Biochemist: The target is a globin from Bdellovibrionota, possibly one domain of the protein. Its helical surface mixes greasy side chains with charged and polar ones, so how does a binder cover the first kind without stranding the second?

The target sequence is: MKILIAFFVLFASNIFANDLSTYKALGEEVGLTKVVDDLMVNLLKDERTKRFFEKADQKRIKEKLVEQFCMELGGPCKYTGQSMSRSHKGQDIKHSHFFALVELLQQAMDKHKIPSTAQNKLLAKLAPMHKDIINK

The starting 82-residue minibinder is: DDDDLDEELEEALKDPEFKAFMKELAKAMGMTFPQFLKYLKNDLDFDPKEWKRQYKYQKKRSPPAETVTLMLPFLRAMAAAQ

Structural biologist: It approaches mainly with helices 4 and 5. Nothing here is measured: the structures and the effect of each replacement are computed predictions.

Biochemist: Would you expect Q58Y/A77G to help the binder engage the target?

Structural biologist: No, it should hinder engagement. In helix 4, Q58 hydrogen-bonds to target Q106, while A77 in helix 5 grazes target A127 and P128. A bulky ring may not replace that bond, but the variant has no reliable pose to inspect.

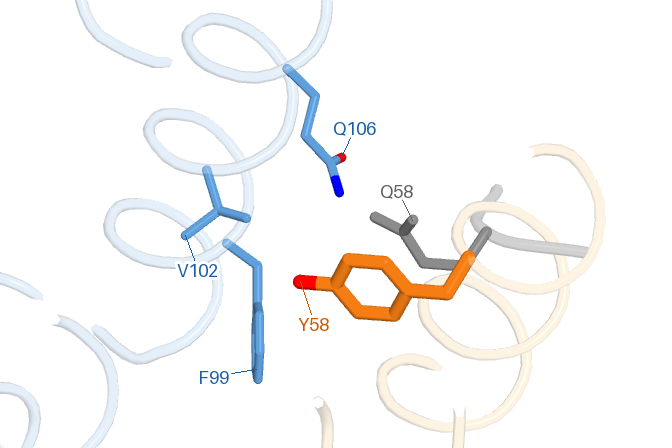
Q58Y near target F99, V102 and Q106, with old side chains gray, new ones orange and target residues blue. Each close-up shows one of several predicted models, with close polar atoms joined by dashes; the text goes by what most predictions agree on, which may be fewer bonds.

Biochemist: Does binding get worse or better with D45V/E66M?

Structural biologist: Most likely neither. Loop residue D45 loses its backbone hydrogen bond to target H95, and M66 in helix 5 only skims target N120, much as E66 does. The parent sequence stays.

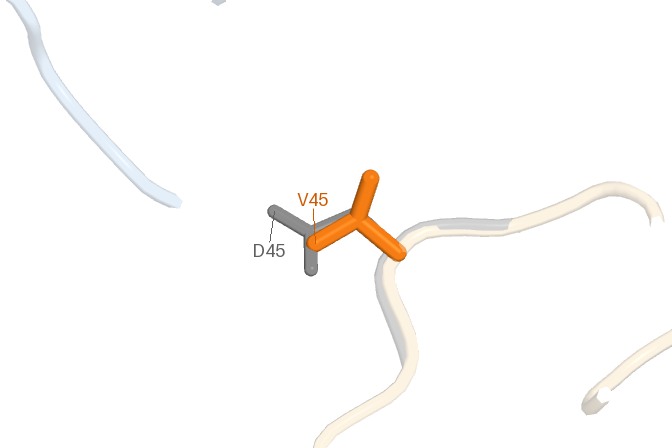
D45V, with the old binder laid onto the new pose and no target residue close enough to draw.

Biochemist: Does L70R/P73L make it stick better?

Structural biologist: No, predicted binding is worse. In helix 5, L70 rests on target L123, and P73 brushes target A124 and A127. Burying a charge against leucine is plausibly costly, though no dependable pose emerges.

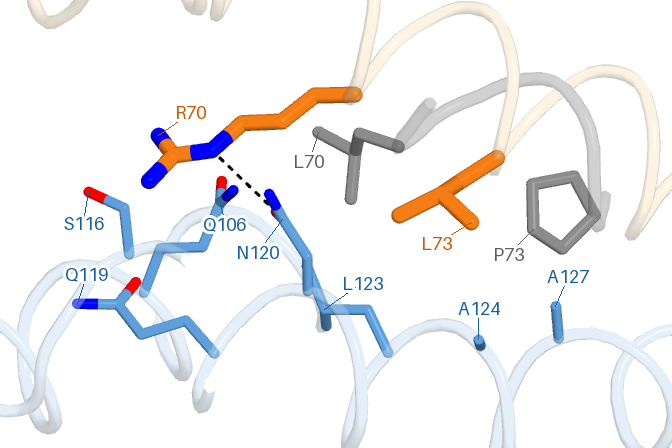
L70R/P73L near target N120, L123, A124 and A127.

Biochemist: Can Y57N/A77I out-bind the parent sequence?

Structural biologist: No, it is predicted to fall short. Y57 in helix 4 lies against target E103 and hydrogen-bonds to Q107. Asparagine offers less surface and isoleucine may crowd position 77, but the new placement is uncertain.

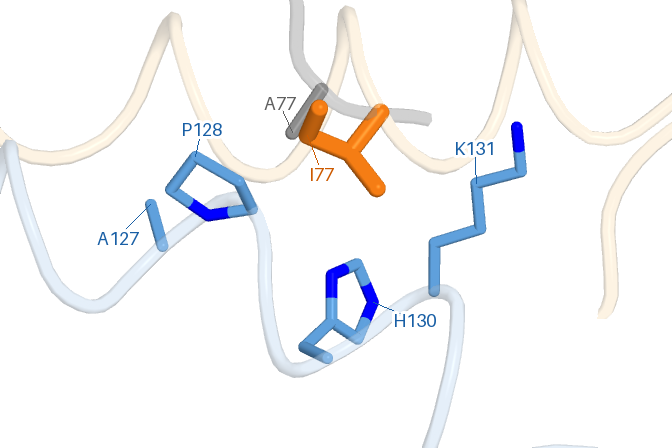
A77I near target A127, P128, H130 and K131.

Biochemist: Does Q58N/R61T favour binding or disfavour it?

Structural biologist: The prediction disfavours it. R61 in helix 4 packs against target Q106, forms a salt bridge with D110 and hydrogen-bonds to Q119. Both replacements are shorter and may not reach their partners, though there is no trustworthy pose.

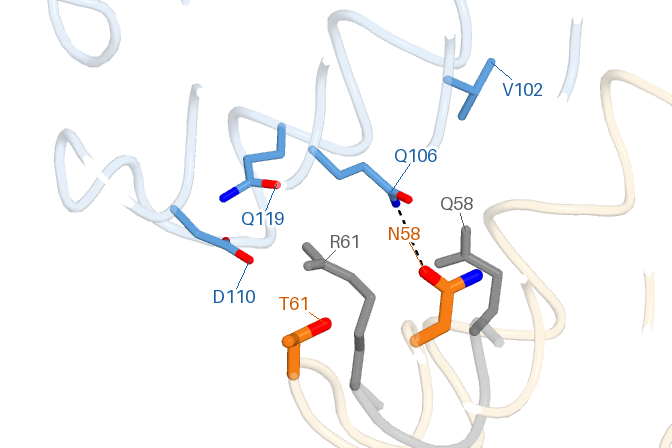
Q58N/R61T near target Q106, D110 and Q119.

Biochemist: Would you expect R61E/A81L to help?

Structural biologist: No, it should hinder binding. Glutamate would face target D110 with a like charge, and leucine adds bulk where A81, in helix 5, meets target K131. With the pose unresolved, repulsion is only an inference.

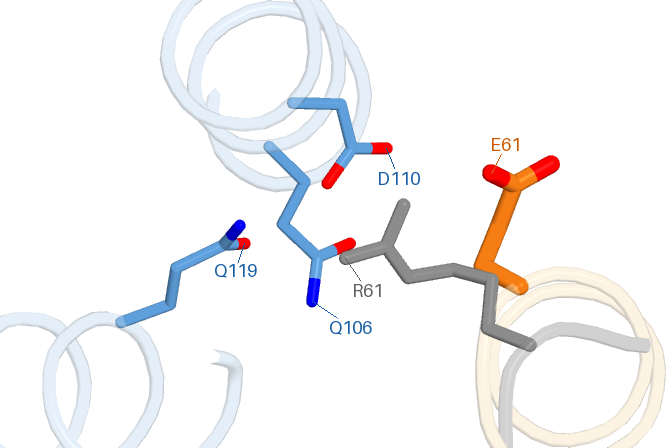
R61E laid onto the earlier design's pose, near target Q106, D110 and Q119.

Biochemist: Is binding worse or better with Y57E/A77V?

Structural biologist: Worse, most likely. Position 57 would put an acid beside target E103, and valine at 77 suits a helix less than alanine does. No firm pose is available to separate the two.

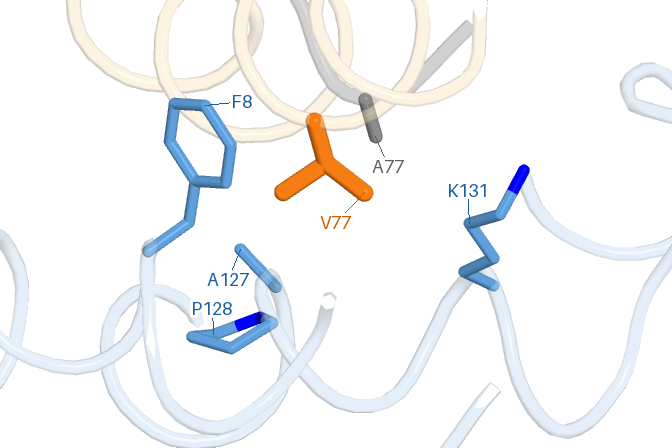
A77V near target A127, P128 and K131.

Biochemist: Does D45Q/R61Q improve its grip?

Structural biologist: No, it is expected to weaken it, and the complex is poorly defined. Glutamine could keep the backbone bond to target H95, but cannot form a salt bridge with D110. Every variant so far lacking the positive charge at 61 fares worse, though each carries another replacement.

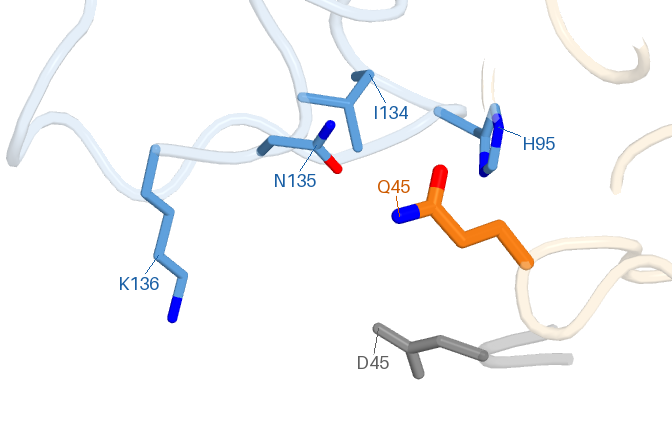
D45Q near target H95, I134, N135 and K136.

Biochemist: Can E50M/Q54F out-bind the parent sequence?

Structural biologist: Yes, by a wide predicted margin. In helix 4, E50 contacts target S96 and F99, and Q54 contacts F99. Now M50 keeps S96, while F54 spreads across F99, V102 and E103. Binder F74 also gains target L123, and binder M78 gains F99. Nonpolar side chains probably cover this greasy patch better, and the pair enters the parent sequence.

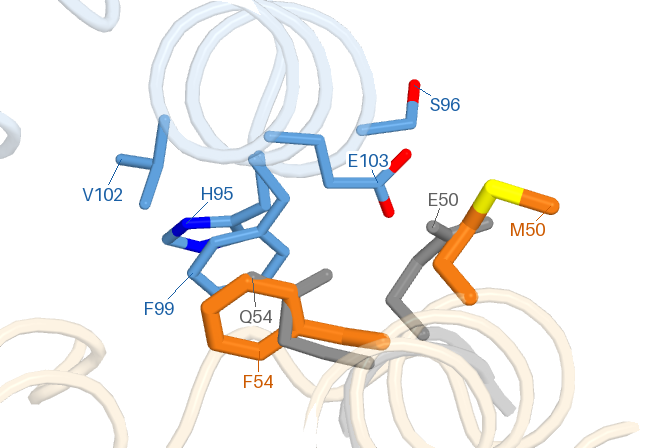
E50M/Q54F near target S96, F99, V102 and E103.

Biochemist: Does R61K/P73L favour binding or disfavour it?

Structural biologist: It favours it in the prediction. Lysine keeps the bonds to target D110 and Q119, and trades packing on Q106 for packing and a backbone hydrogen bond with S116. Where proline grazes target A127, L73 settles on A124 and A127, and it may steady the helix too. Binder Y57 gains contacts with target Q106, Q107 and D110, although D45 loses its bonds to target H95 and F54 leaves E103. Both replacements carry forward, which suggests L70R is the trouble in the earlier pairing with P73L.

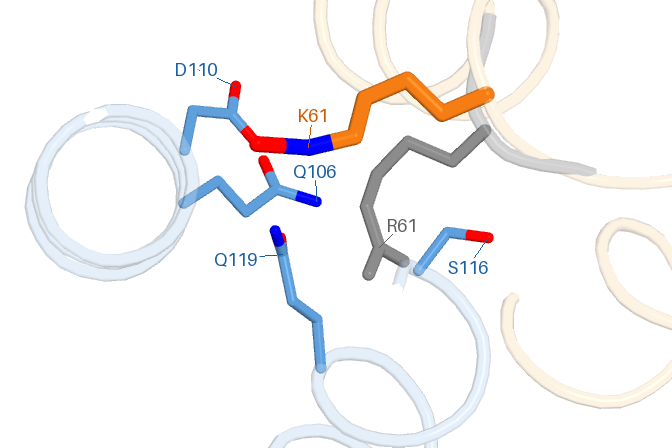
R61K near target Q106, D110, S116 and Q119, with the old binder laid onto the new pose.

Biochemist: Would you expect L70Y/F74Q to help?

Structural biologist: No, it should hinder engagement severely, leaving no credible pose. L70 covers target N120, L123 and A124, while F74 in helix 5 nestles among F98, F99, V102, L123 and A127. Glutamine probably fills that hydrophobic site poorly, and tyrosine may be too large at 70.

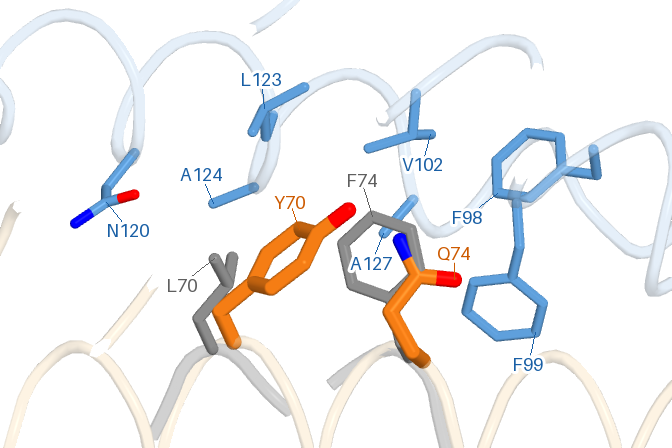
L70Y/F74Q near target F98, F99, V102, L123 and A127.

Biochemist: Does binding get worse or better with T69V/Q82T?

Structural biologist: Much worse, most likely. Position 69 in helix 5 has no stable target contact either way. The terminal Q82 hydrogen-bonds to target H95, which the shorter threonine hardly reaches. That loss does not readily explain so large a drop.

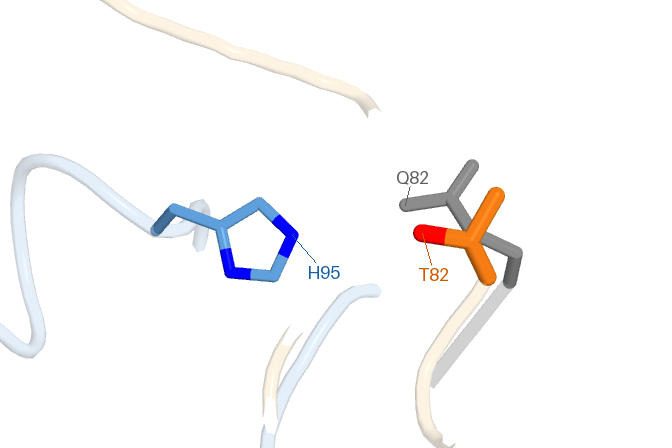
Q82T near target H95.

Biochemist: Does Y57I/A77G make it stick better?

Structural biologist: Yes, predicted binding improves. Y57 gives up its contacts with target Q106, Q107 and D110, and I57 lies against E103 instead. A77 packs against target A127 and H130, whereas glycine only skirts them and K131. Binder K61 gains target Q106, and A81 loses target K131. Smaller side chains may let the helices seat differently, but the contacts do not clearly explain the gain. Both join the parent sequence, although A77G fares worse alongside Q58Y in the starting design.

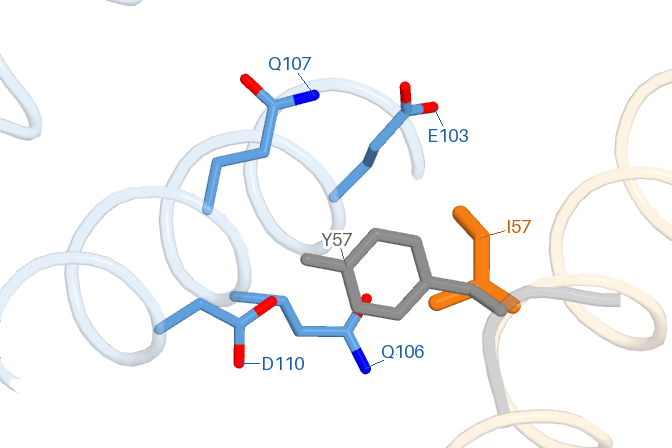
Y57I near target E103, Q106, Q107 and D110.

Biochemist: Can R53M/F54M out-bind the parent sequence?

Structural biologist: No, it is predicted to fall far short. R53 in helix 4 forms a salt bridge with target E103, despite sitting near the like-charged R48, and methionine scarcely touches either. M54 keeps target F99 but loses V102. Binder M50 and W51 also lose target H95 and F99, respectively, though A81 regains K131. The missing charge, the missing ring or both could be responsible.

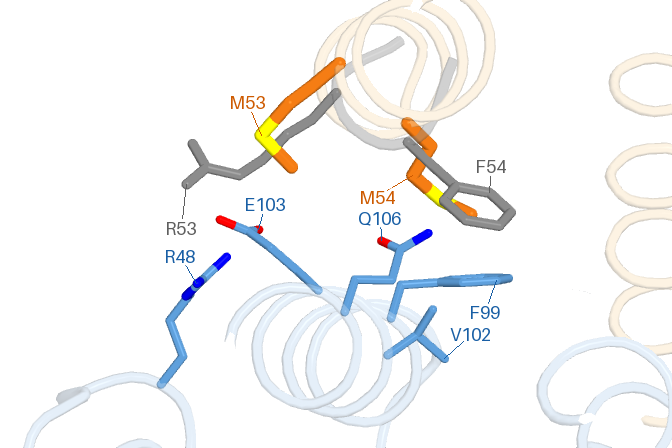
R53M/F54M near target R48, F99, V102 and E103.

Biochemist: Does E66N/A81L favour binding or disfavour it?

Structural biologist: It is predicted to disfavour it. E66 now hydrogen-bonds to target N120, but asparagine makes no lasting contact. Leucine at 81 keeps target I134 and swaps H130 for K131. Binder Q58 and L70 also lose N120, and L70 loses A124, suggesting that this part of the interface loosens.

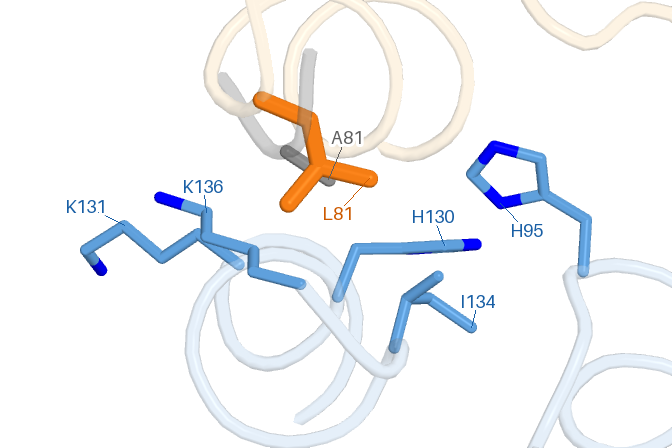
A81L near target H95, H130, K131 and I134.

Biochemist: Would you expect Y55F/R76Q to help?

Structural biologist: No, predicted engagement seems unaffected. Position 55 in helix 4 makes no consistent target contact with either ring. In helix 5, Q76 reaches target V9 where arginine has no steady partner, without evident benefit. The parent sequence stays.

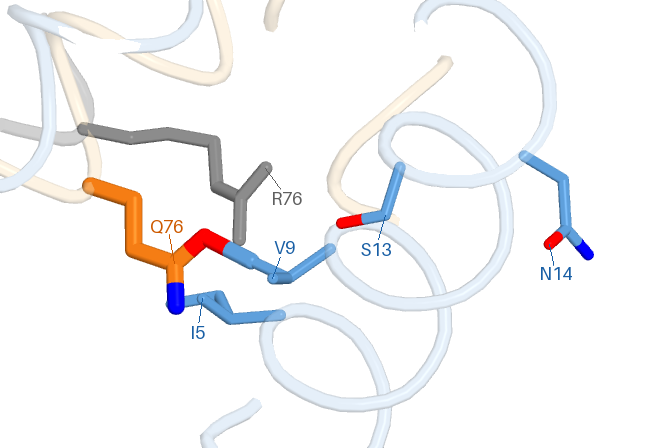
R76Q near target I5, V9, S13 and N14.

Biochemist: Which design comes out best?

Structural biologist: The one carrying E50M/Q54F/Y57I/R61K/P73L/A77G, with a confidently modelled interface and far better predicted binding than the start.

Its sequence is: DDDDLDEELEEALKDPEFKAFMKELAKAMGMTFPQFLKYLKNDLDFDPKMWKRFYKIQKKKSPPAETVTLMLLFLRGMAAAQ

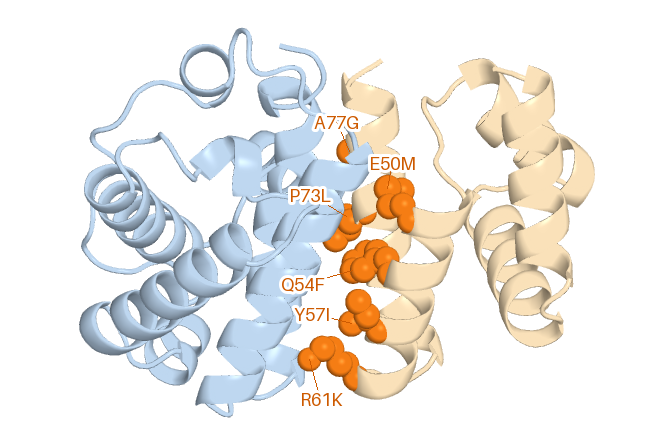
The final complex, with the target pale blue, the binder pale orange and side chains that differ from the start as orange spheres.

Biochemist: What does this target want from a binder?

Structural biologist: The predictions favour a hydrophobic centre with a polar rim, though paired replacements leave individual credit uncertain. Binder F54 and F74 supply aromatic rings, supported by M50, W51 and M78, over the patch around target F99 and V102. Leucines at 70 and 73 cover the target's L123 and A124 region.

At the rim, they favour positive charges at 53 and 61 facing target E103 and D110. Long polar side chains at 58, 66 and 82 hydrogen-bond to target Q106, N120 and H95. Isoleucine suits 57 when paired with glycine at 77, and 81 seems best left small. The predictions argue against polar or charged groups at 70 and 74, acids facing the target's acids, branched side chains at 77, and shortening the rim's hydrogen-bonding residues.